The target is mitochondrial glutaredoxin-2.

Target sequence: MGGNQSMEKARKDVIMNSQAAQFVQDKVKDNCVTVFSKSSCPYCKIAKRCLDDVGAKYESVELSDREDMSDIQDVLQAMTGERTVPQVFINGSCIGGGATTKMLHQEGRLRNLVQECGGIRQDGE

Starting antibody Fv, with VH and VL each numbered sequentially: VH: EVQLVESGGGLVQPGRSLRLSCTASGFTYFNPIMDWVRQAPGKGLEWVAEIISTRSFRHTEYAESVKGRFTISRDDSKSIVYLQMNSLRTEDTALYYCTRPFYEVTLTGVIITSEVWGKGTTVTVSS VL: DIQMTQSPSSVSASVGDRVTITCRASQSIGSNINWYQQKPGKAPKLLIYKASNLLSGVPSRFSGSGSGTDFTLTISSLQPEDFASYFCQQRYAGPRTFGGGTKVEME

Backbone model:
Amino acid sequence: MGGNQSMEKARKDVIMNSQAAQFVQDKVKDNCVTVFSKSSCPYCKIAKRCLDDVGAKYESVELSDREDMSDIQDVLQAMTGERTVPQVFINGSCIGGGATTKMLHQEGRLRNLVQECGGIRQDGE
Amino acid sequence: EVQLVESGGGLVQPGRSLRLSCTASGFTYFNPIMDWVRQAPGKGLEWVAEIISTRSFRHTEYAESVKGRFTISRDDSKSIVYLQMNSLRTEDTALYYCTRPFYEVTLTGVIITSEVWGKGTTVTVSS
Amino acid sequence: DIQMTQSPSSVSASVGDRVTITCRASQSIGSNINWYQQKPGKAPKLLIYKASNLLSGVPSRFSGSGSGTDFTLTISSLQPEDFASYFCQQRYAGPRTFGGGTKVEME
Repeated sequence: MGGNQSMEKARKDVIMNSQAAQFVQDKVKDNCVTVFSKSSCPYCKIAKRCLDDVGAKYESVELSDREDMSDIQDVLQAMTGERTVPQVFINGSCIGGGATTKMLHQEGRLRNLVQECGGIRQDGE
Repeated sequence: EVQLVESGGGLVQPGRSLRLSCTASGFTYFNPIMDWVRQAPGKGLEWVAEIISTRSFRHTEYAESVKGRFTISRDDSKSIVYLQMNSLRTEDTALYYCTRPFYEVTLTGVIITSEVWGKGTTVTVSS
Repeated sequence: DIQMTQSPSSVSASVGDRVTITCRASQSIGSNINWYQQKPGKAPKLLIYKASNLLSGVPSRFSGSGSGTDFTLTISSLQPEDFASYFCQQRYAGPRTFGGGTKVEME
């Protein structure tokens, strides 16, 4: 019992000390809104449409065709518990994937969350 | 079937505190949004507070009339939502409902088809 | 905060009457308005979401319309069970503000 938990913690620690982990953490830290996405992902398109609807400035990290795609997804798994895309980060926190983003948009909360970290595009941008 | 049961109401003096609880019973849904709504005797409905929580995310909102005095929180492991009410005033006198508001998850047409309200718990703030 | 001005505050009506209730938002809320029915001693019940979408199980005599700032709930032919109070609520932004309510009473 303790041995399996120790090995899983050690594996997670290795992942979170990687170059991919530094890249992910920097993107999330440096942007109000970051979307980790793949090119043929319907839920990614839905998340981006919701963000577009509220006028969000977002950094899109496209994983398709990256040599480090699997490493980045391992980092996302370690950080959020999910390996799949999309993963939407606002103000340093993962709010979820496409379904959660749409729910927050339908409930009038997505714009507020983006606005709190200054992520709404100004007119003329 | 999910039911919401509020508790913790009572008679208190102004300036005192109460903590309300909202407990889900029956089959449990994942439900990222929970609200508190109150109704003063003979008056209309007033939205009080909302918590949004997912696995890695938590956000709260408050009515201006309670901001700084009330705190909404959630213990997902116990399916309980709390409303901590500090510095109570006579105008806080009301029946307090917890509610799971209706929302639609539209990806594949998954819809939560019912909004759920408790029966409410009464808070009376009087000298 | 977005203010919701609901009118009338009360209406006297008979079974079979057409009843119209309006809400005006202090700023555009798109279609982000819900309509609730509340009977005495009971919790509110959602009838309509997103201005015009009837919840499953709500009778078709209820309808909602409007967008932007002006919204209407209509009961096309009032039934005995429709005597109740009605509330609009915006869910567009900030606090989920309710209108002041409309009591529909038997004439």

The structures and binding changes described here are a model's predictions, not measurements.

Problem 1. True or false: VL R91Y, in CDR-L3, strengthens predicted binding.

Solution. False; predicted binding gets much weaker. The arginine forms a salt bridge with target E107, whereas the tyrosine hydrogen-bonds through its backbone to target Q106. The pose shifts, bringing VH E50 near the like-charged target E107 and breaking the salt bridge between VH R55 and target E82. The bulky ring may be hard to fit without displacing the binder. The starting design remains the current lead.

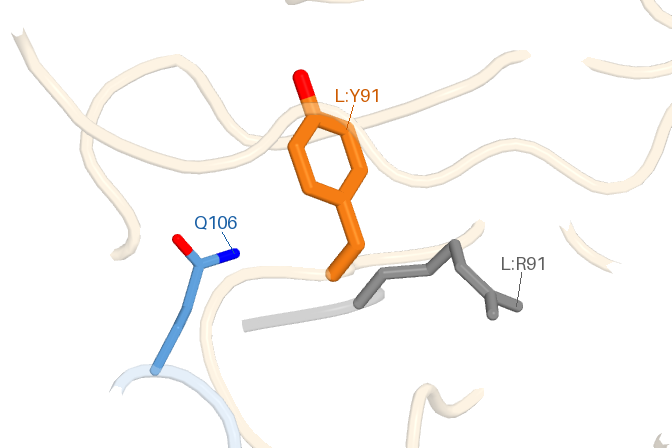
VL R91Y near target Q106, with the old binder laid onto the new pose, the old side chain gray, the new one orange and the target blue. Only one of the repeated predictions is pictured each time, with dashes for its possible hydrogen bonds; the text counts only contacts that most of the models share.

Problem 2. Is predicted binding better after VL Y92T, in CDR-L3, or not?

Solution. It is predicted to be worse. Both side chains only graze target G108, so the local contacts do not explain the decline. Elsewhere, VH Y103 stops resting against target E107, which suggests an indirect effect.

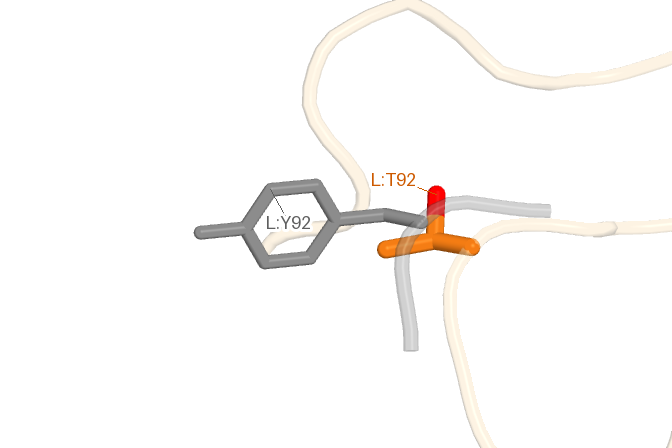
VL Y92T, with no target residue close enough to draw.

Problem 3. Does VH F57V, in CDR-H2, impair modelled binding?

Solution. Yes, modelled binding is severely impaired. The phenylalanine lies against target I95 and L113, a hydrophobic patch spanning a strand and a helix. The mutant cannot be placed reliably on the target, so its contacts are unknown, but valine is plausibly too short to cover the patch.

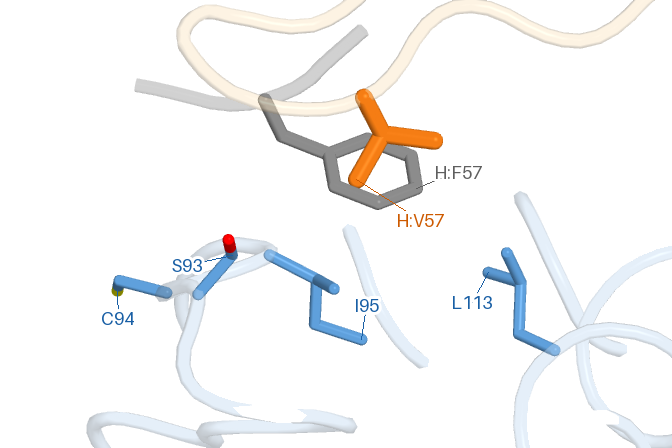
VH F57V with target S93, C94, I95 and L113.

Problem 4. Does VL A93Q, in CDR-L3, improve complementarity at the modelled interface?

Solution. No, predicted binding worsens sharply. Alanine lightly touches target G108, R109 and N112, while glutamine brushes target G108 and R111. VL G94 loses its backbone hydrogen bond to target R109, and target E107 loses its packing with VH Y103 and sits near the acidic VH E50. The longer side chain probably disturbs a closely fitted loop.

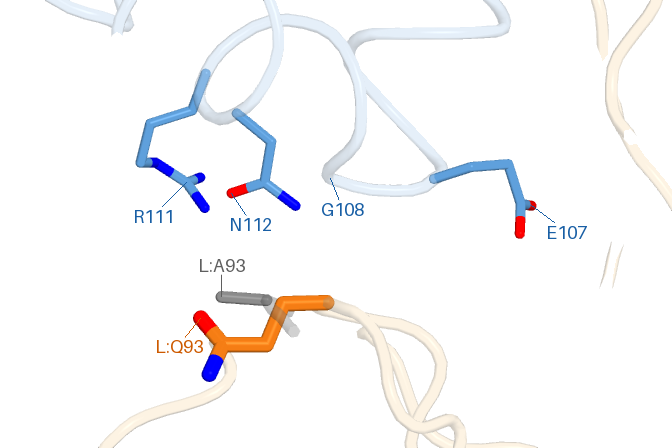
VL A93Q with target E107, G108, R111 and N112.

Problem 5. True or false: VH S56N, in CDR-H2, is expected to strengthen binding.

Solution. True, predicted binding improves. Serine hydrogen-bonds to the backbone of target C94. Asparagine instead bonds to the backbone of target T80 and also packs against that residue. A somewhat larger polar side chain seems to help by adding surface contact while still offering a hydrogen bond. This mutant becomes the current lead.

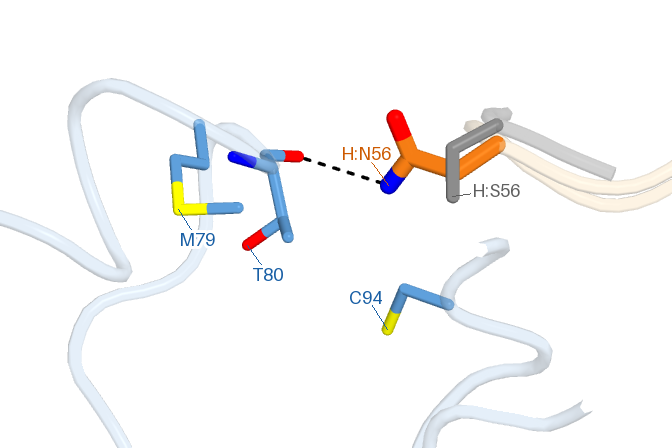
VH S56N with target M79, T80 and C94.

Problem 6. Is computed binding better after VL N32Y, in CDR-L1, or not?

Solution. It is computed to be far worse. Asparagine only skims target Q106. Tyrosine presses against target G108, but VH L107 loses its hydrophobic contact with target I46. Making room for the ring may compromise the fit elsewhere, so a new contact is not necessarily a gain.

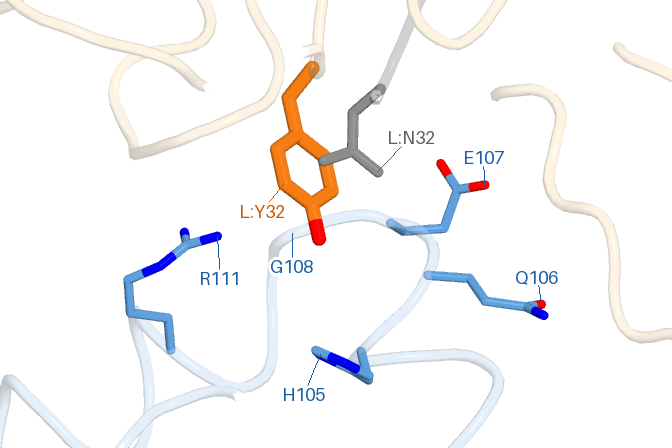
VL N32Y with target H105, Q106, E107, G108 and R111.

Problem 7. Does VH Y103I, in CDR-H3, impair predicted binding?

Solution. Yes, the predicted loss is large. Tyrosine lies across target M103 and E107, whereas isoleucine reaches only the methionine. VH V105 also comes away from target A99, and a new backbone hydrogen bond from VH T106 to target Q106 does not compensate. The broad ring likely covers this helix better than a branched side chain can.

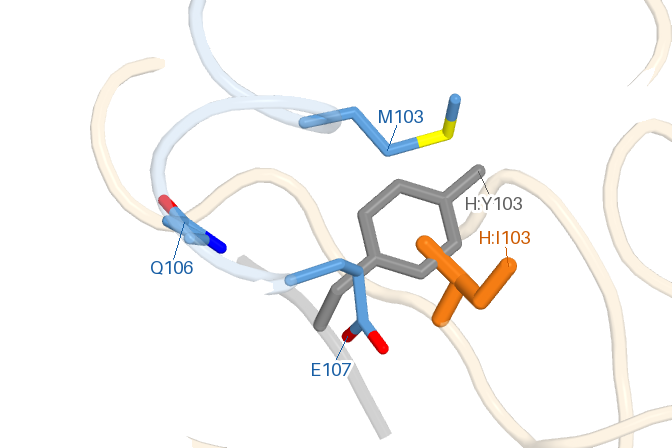
VH Y103I with target M103, Q106 and E107.

Problem 8. Does VH P101H, in CDR-H3, improve the modelled fit to the target?

Solution. Yes, predicted binding improves. Proline makes no consistent contact, and histidine only just reaches target E107. The gains appear further along the loop: VH V105 and VH T106 form backbone hydrogen bonds to target Y43 and K102, respectively, and VH L107 settles against target P42. Removing proline's backbone constraint may let the loop lie more snugly. This mutant, which retains VH S56N, becomes the current lead.

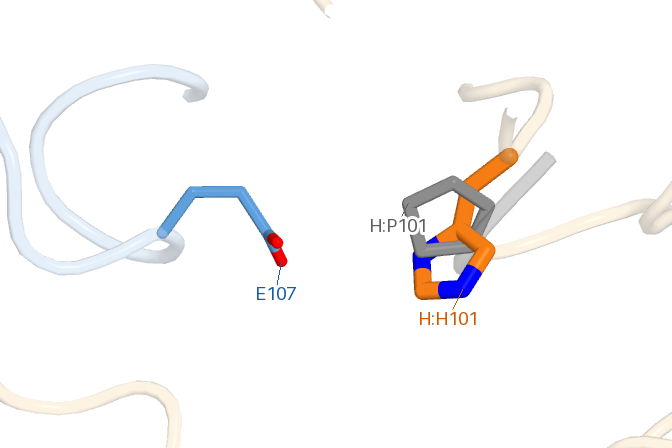
VH P101H with target E107.

Problem 9. True or false: VL G94P, in CDR-L3, strengthens modelled binding.

Solution. False; modelled binding gets weaker. Glycine's backbone hydrogen bond to target R109 gives way to simple packing. VH H59 gains a hydrogen bond to that arginine, but VH R55 loses its bond to the backbone of target G81. Proline, which is rigid and lacks a backbone NH, probably cannot reproduce glycine's bonding geometry.

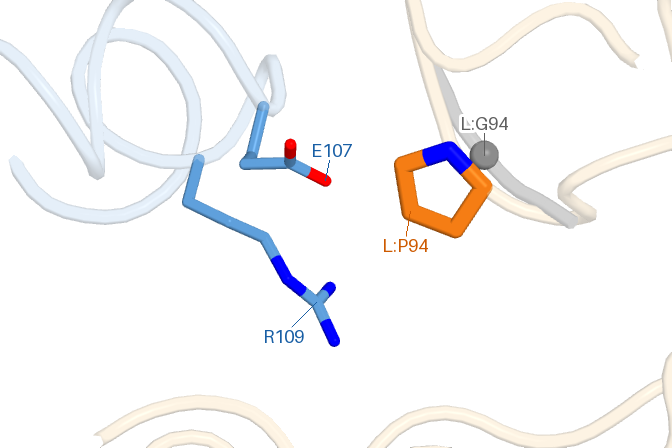
VL G94P with target E107 and R109, the old binder overlaid on the new pose.

Problem 10. Is binding predicted to be better after VH T106E, in CDR-H3, or not?

Solution. Not better; predicted binding is essentially unchanged. Both residues hydrogen-bond to target K102 through their own backbone, which likely explains why the change of side chain matters little. The current lead keeps threonine.

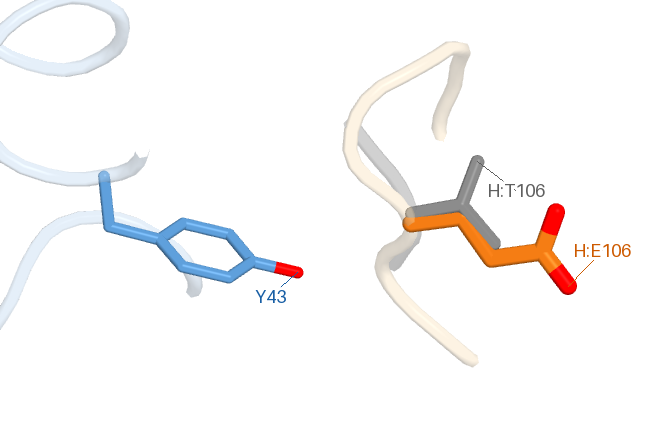
VH T106E with target Y43.

Problem 11. Does VH E50Q, in CDR-H2, impair computed binding?

Solution. Yes, computed binding is impaired. Glutamate forms a salt bridge with target R109, which glutamine scarcely contacts. A new salt bridge between VL R96 and target E107 does not make up the difference. Since glutamate and glutamine are similar in size, the negative charge appears to be what counts.

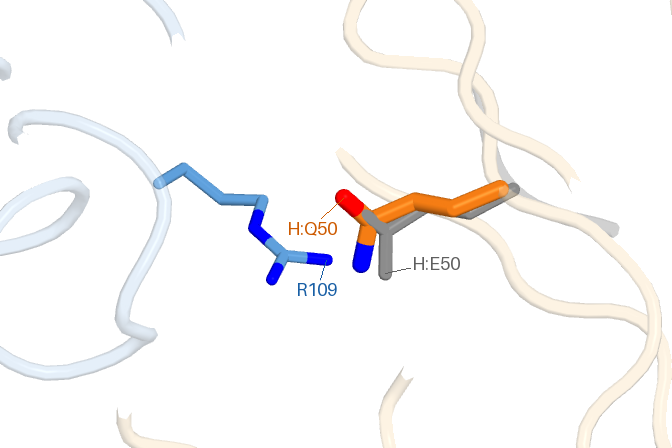
VH E50Q with target R109.

Problem 12. Does VH F57V improve modelled complementarity now that VH S56N and VH P101H are present?

Solution. No, predicted binding worsens. Valine keeps the ring's contacts with target S93 and I95 but misses target L113. VH R55 and VH N56 also lose their hydrogen bonds to the backbone of target G81 and T80. New contacts, including VH T54 against target I95, do not repair the loss, which again suggests that this patch needs the ring's reach.

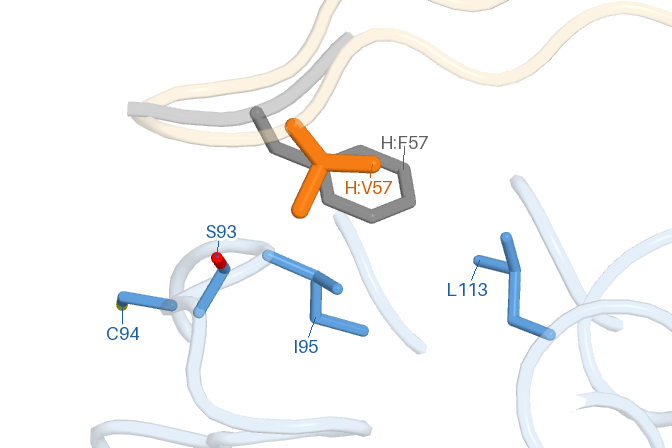
VH F57V with target S93, C94, I95 and L113.

Problem 13. True or false: VH N56T, in CDR-H2, strengthens predicted binding.

Solution. False; predicted binding stays about the same. Like asparagine, threonine rests against target T80, but its hydrogen bond moves from that residue's backbone to the backbone of target C94, as with the original serine. This suggests that the packing matters more than the choice of bonding partner. The current lead keeps asparagine.

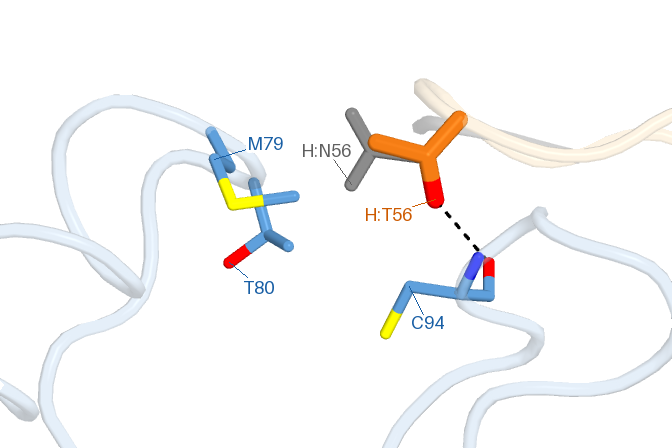
VH N56T with target M79, T80 and C94.

Problem 14. Is modelled binding better after VH P32M, in CDR-H1, or not?

Solution. Not better; the prediction hardly moves. Proline sits against target M103, while methionine finds no lasting contact, and VL R96 stops packing against target R109. The proline contact seems dispensable, perhaps because VH I33 and VH Y103 also cover target M103. The substitution is not kept.

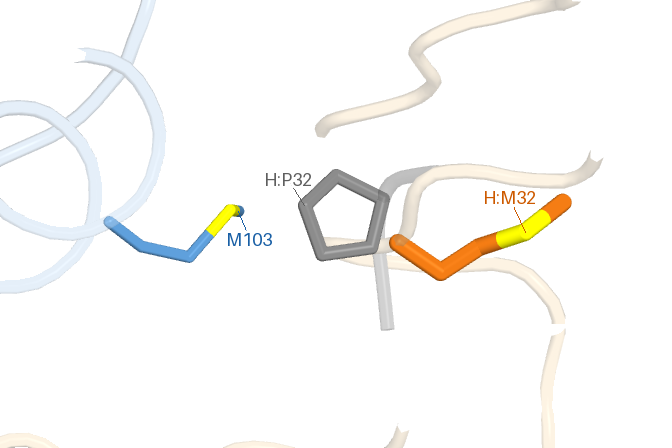
VH P32M with target M103.

Problem 15. Is VL Y92R, in CDR-L3, expected to impair binding?

Solution. No; predicted binding is left intact. Arginine grazes target G108 just as tyrosine does, and VH H59 gains a hydrogen bond to target E116. Given the decline with threonine, this loop position may accept long side chains more readily than a short, beta-branched one. The current lead is unchanged.

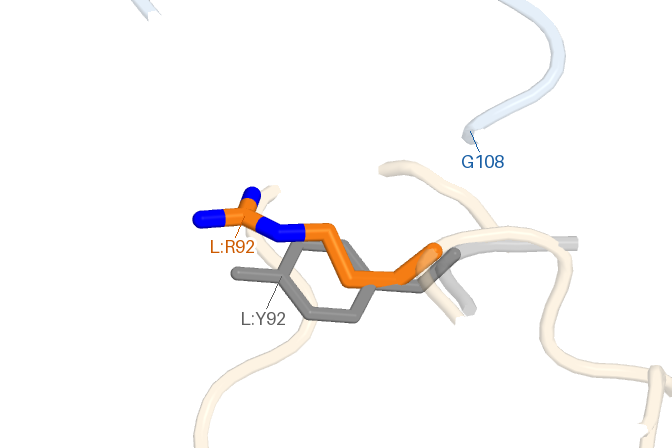
VL Y92R with target G108.

Problem 16. Does VL R91Q, in CDR-L3, improve complementarity at the predicted interface?

Solution. No, predicted binding is about the same. The salt bridge to target E107 disappears, but glutamine hydrogen-bonds to target R109, which also gains a salt bridge with VH D35 and packing from VH I33. These contacts plausibly offset the loss, implying that tyrosine's trouble here comes more from shape than from missing charge. The current lead keeps arginine.

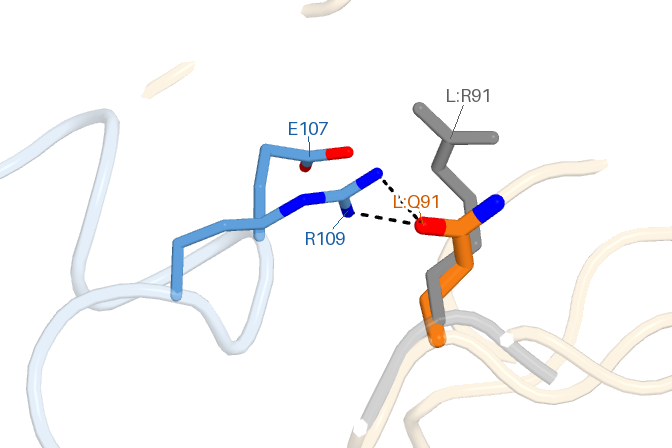
VL R91Q with target E107 and R109.

Problem 17. True or false: VH H59K, in CDR-H2, strengthens computed binding.

Solution. False; computed binding gets far weaker. Histidine leans on target L113, whereas lysine holds no stable contact. The pose shifts, and VH E61 and VL R96 both lose their packing against target R109. A flexible, positively charged side chain is probably a poor replacement for a compact ring beside this leucine and arginine.

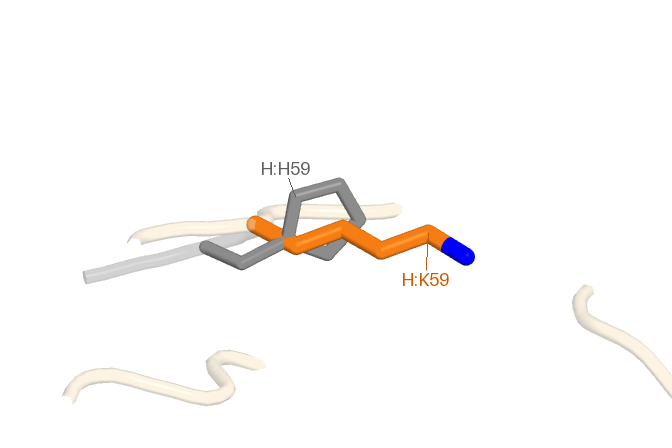
VH H59K, with the old binder overlaid on the new pose and no target residue near enough to draw.

The best design overall carries VH S56N and VH P101H. It has a confidently modelled interface and is predicted to bind far better than the starting antibody.

Final sequence: VH: EVQLVESGGGLVQPGRSLRLSCTASGFTYFNPIMDWVRQAPGKGLEWVAEIISTRNFRHTEYAESVKGRFTISRDDSKSIVYLQMNSLRTEDTALYYCTRHFYEVTLTGVIITSEVWGKGTTVTVSS VL: DIQMTQSPSSVSASVGDRVTITCRASQSIGSNINWYQQKPGKAPKLLIYKASNLLSGVPSRFSGSGSGTDFTLTISSLQPEDFASYFCQQRYAGPRTFGGGTKVEME

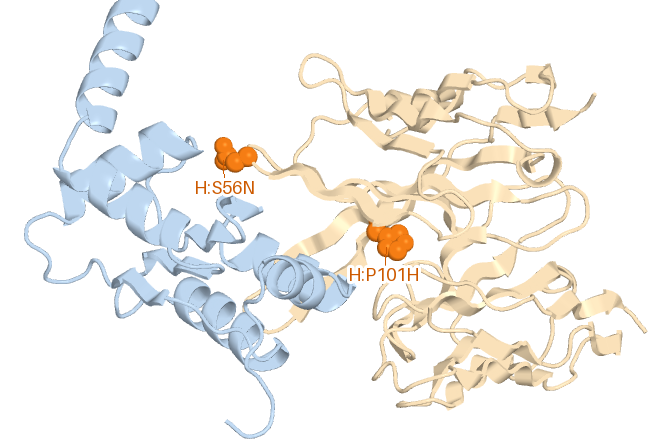
The whole final complex, with the target pale blue, the binder pale orange and the side chains of VH S56N and VH P101H as orange spheres.

The predictions favor a binder that covers this target's exposed hydrophobic residues with rings: VH F57 on target I95 and L113, VH H59 on target L113, and VH Y103 across target M103 and E107. They also favor a negative charge at VH 50 to pair with target R109, supported by a small residue at VL 93 and glycine at VL 94. At VH 56 they prefer a polar side chain that can pack against target T80, either asparagine or threonine. At VH 101 they prefer histidine to proline, apparently because CDR-H3 then fits better against target P42, Y43 and K102.

There is some latitude, since VH P32M, VH T106E, VL R91Q and VL Y92R each leave predicted binding about level. The changes to avoid, according to the predictions, are replacing those rings with branched or charged side chains, neutralizing VH E50, placing tyrosine at VL 32 or VL 91, and altering CDR-L3 with threonine at VL 92, glutamine at VL 93 or proline at VL 94.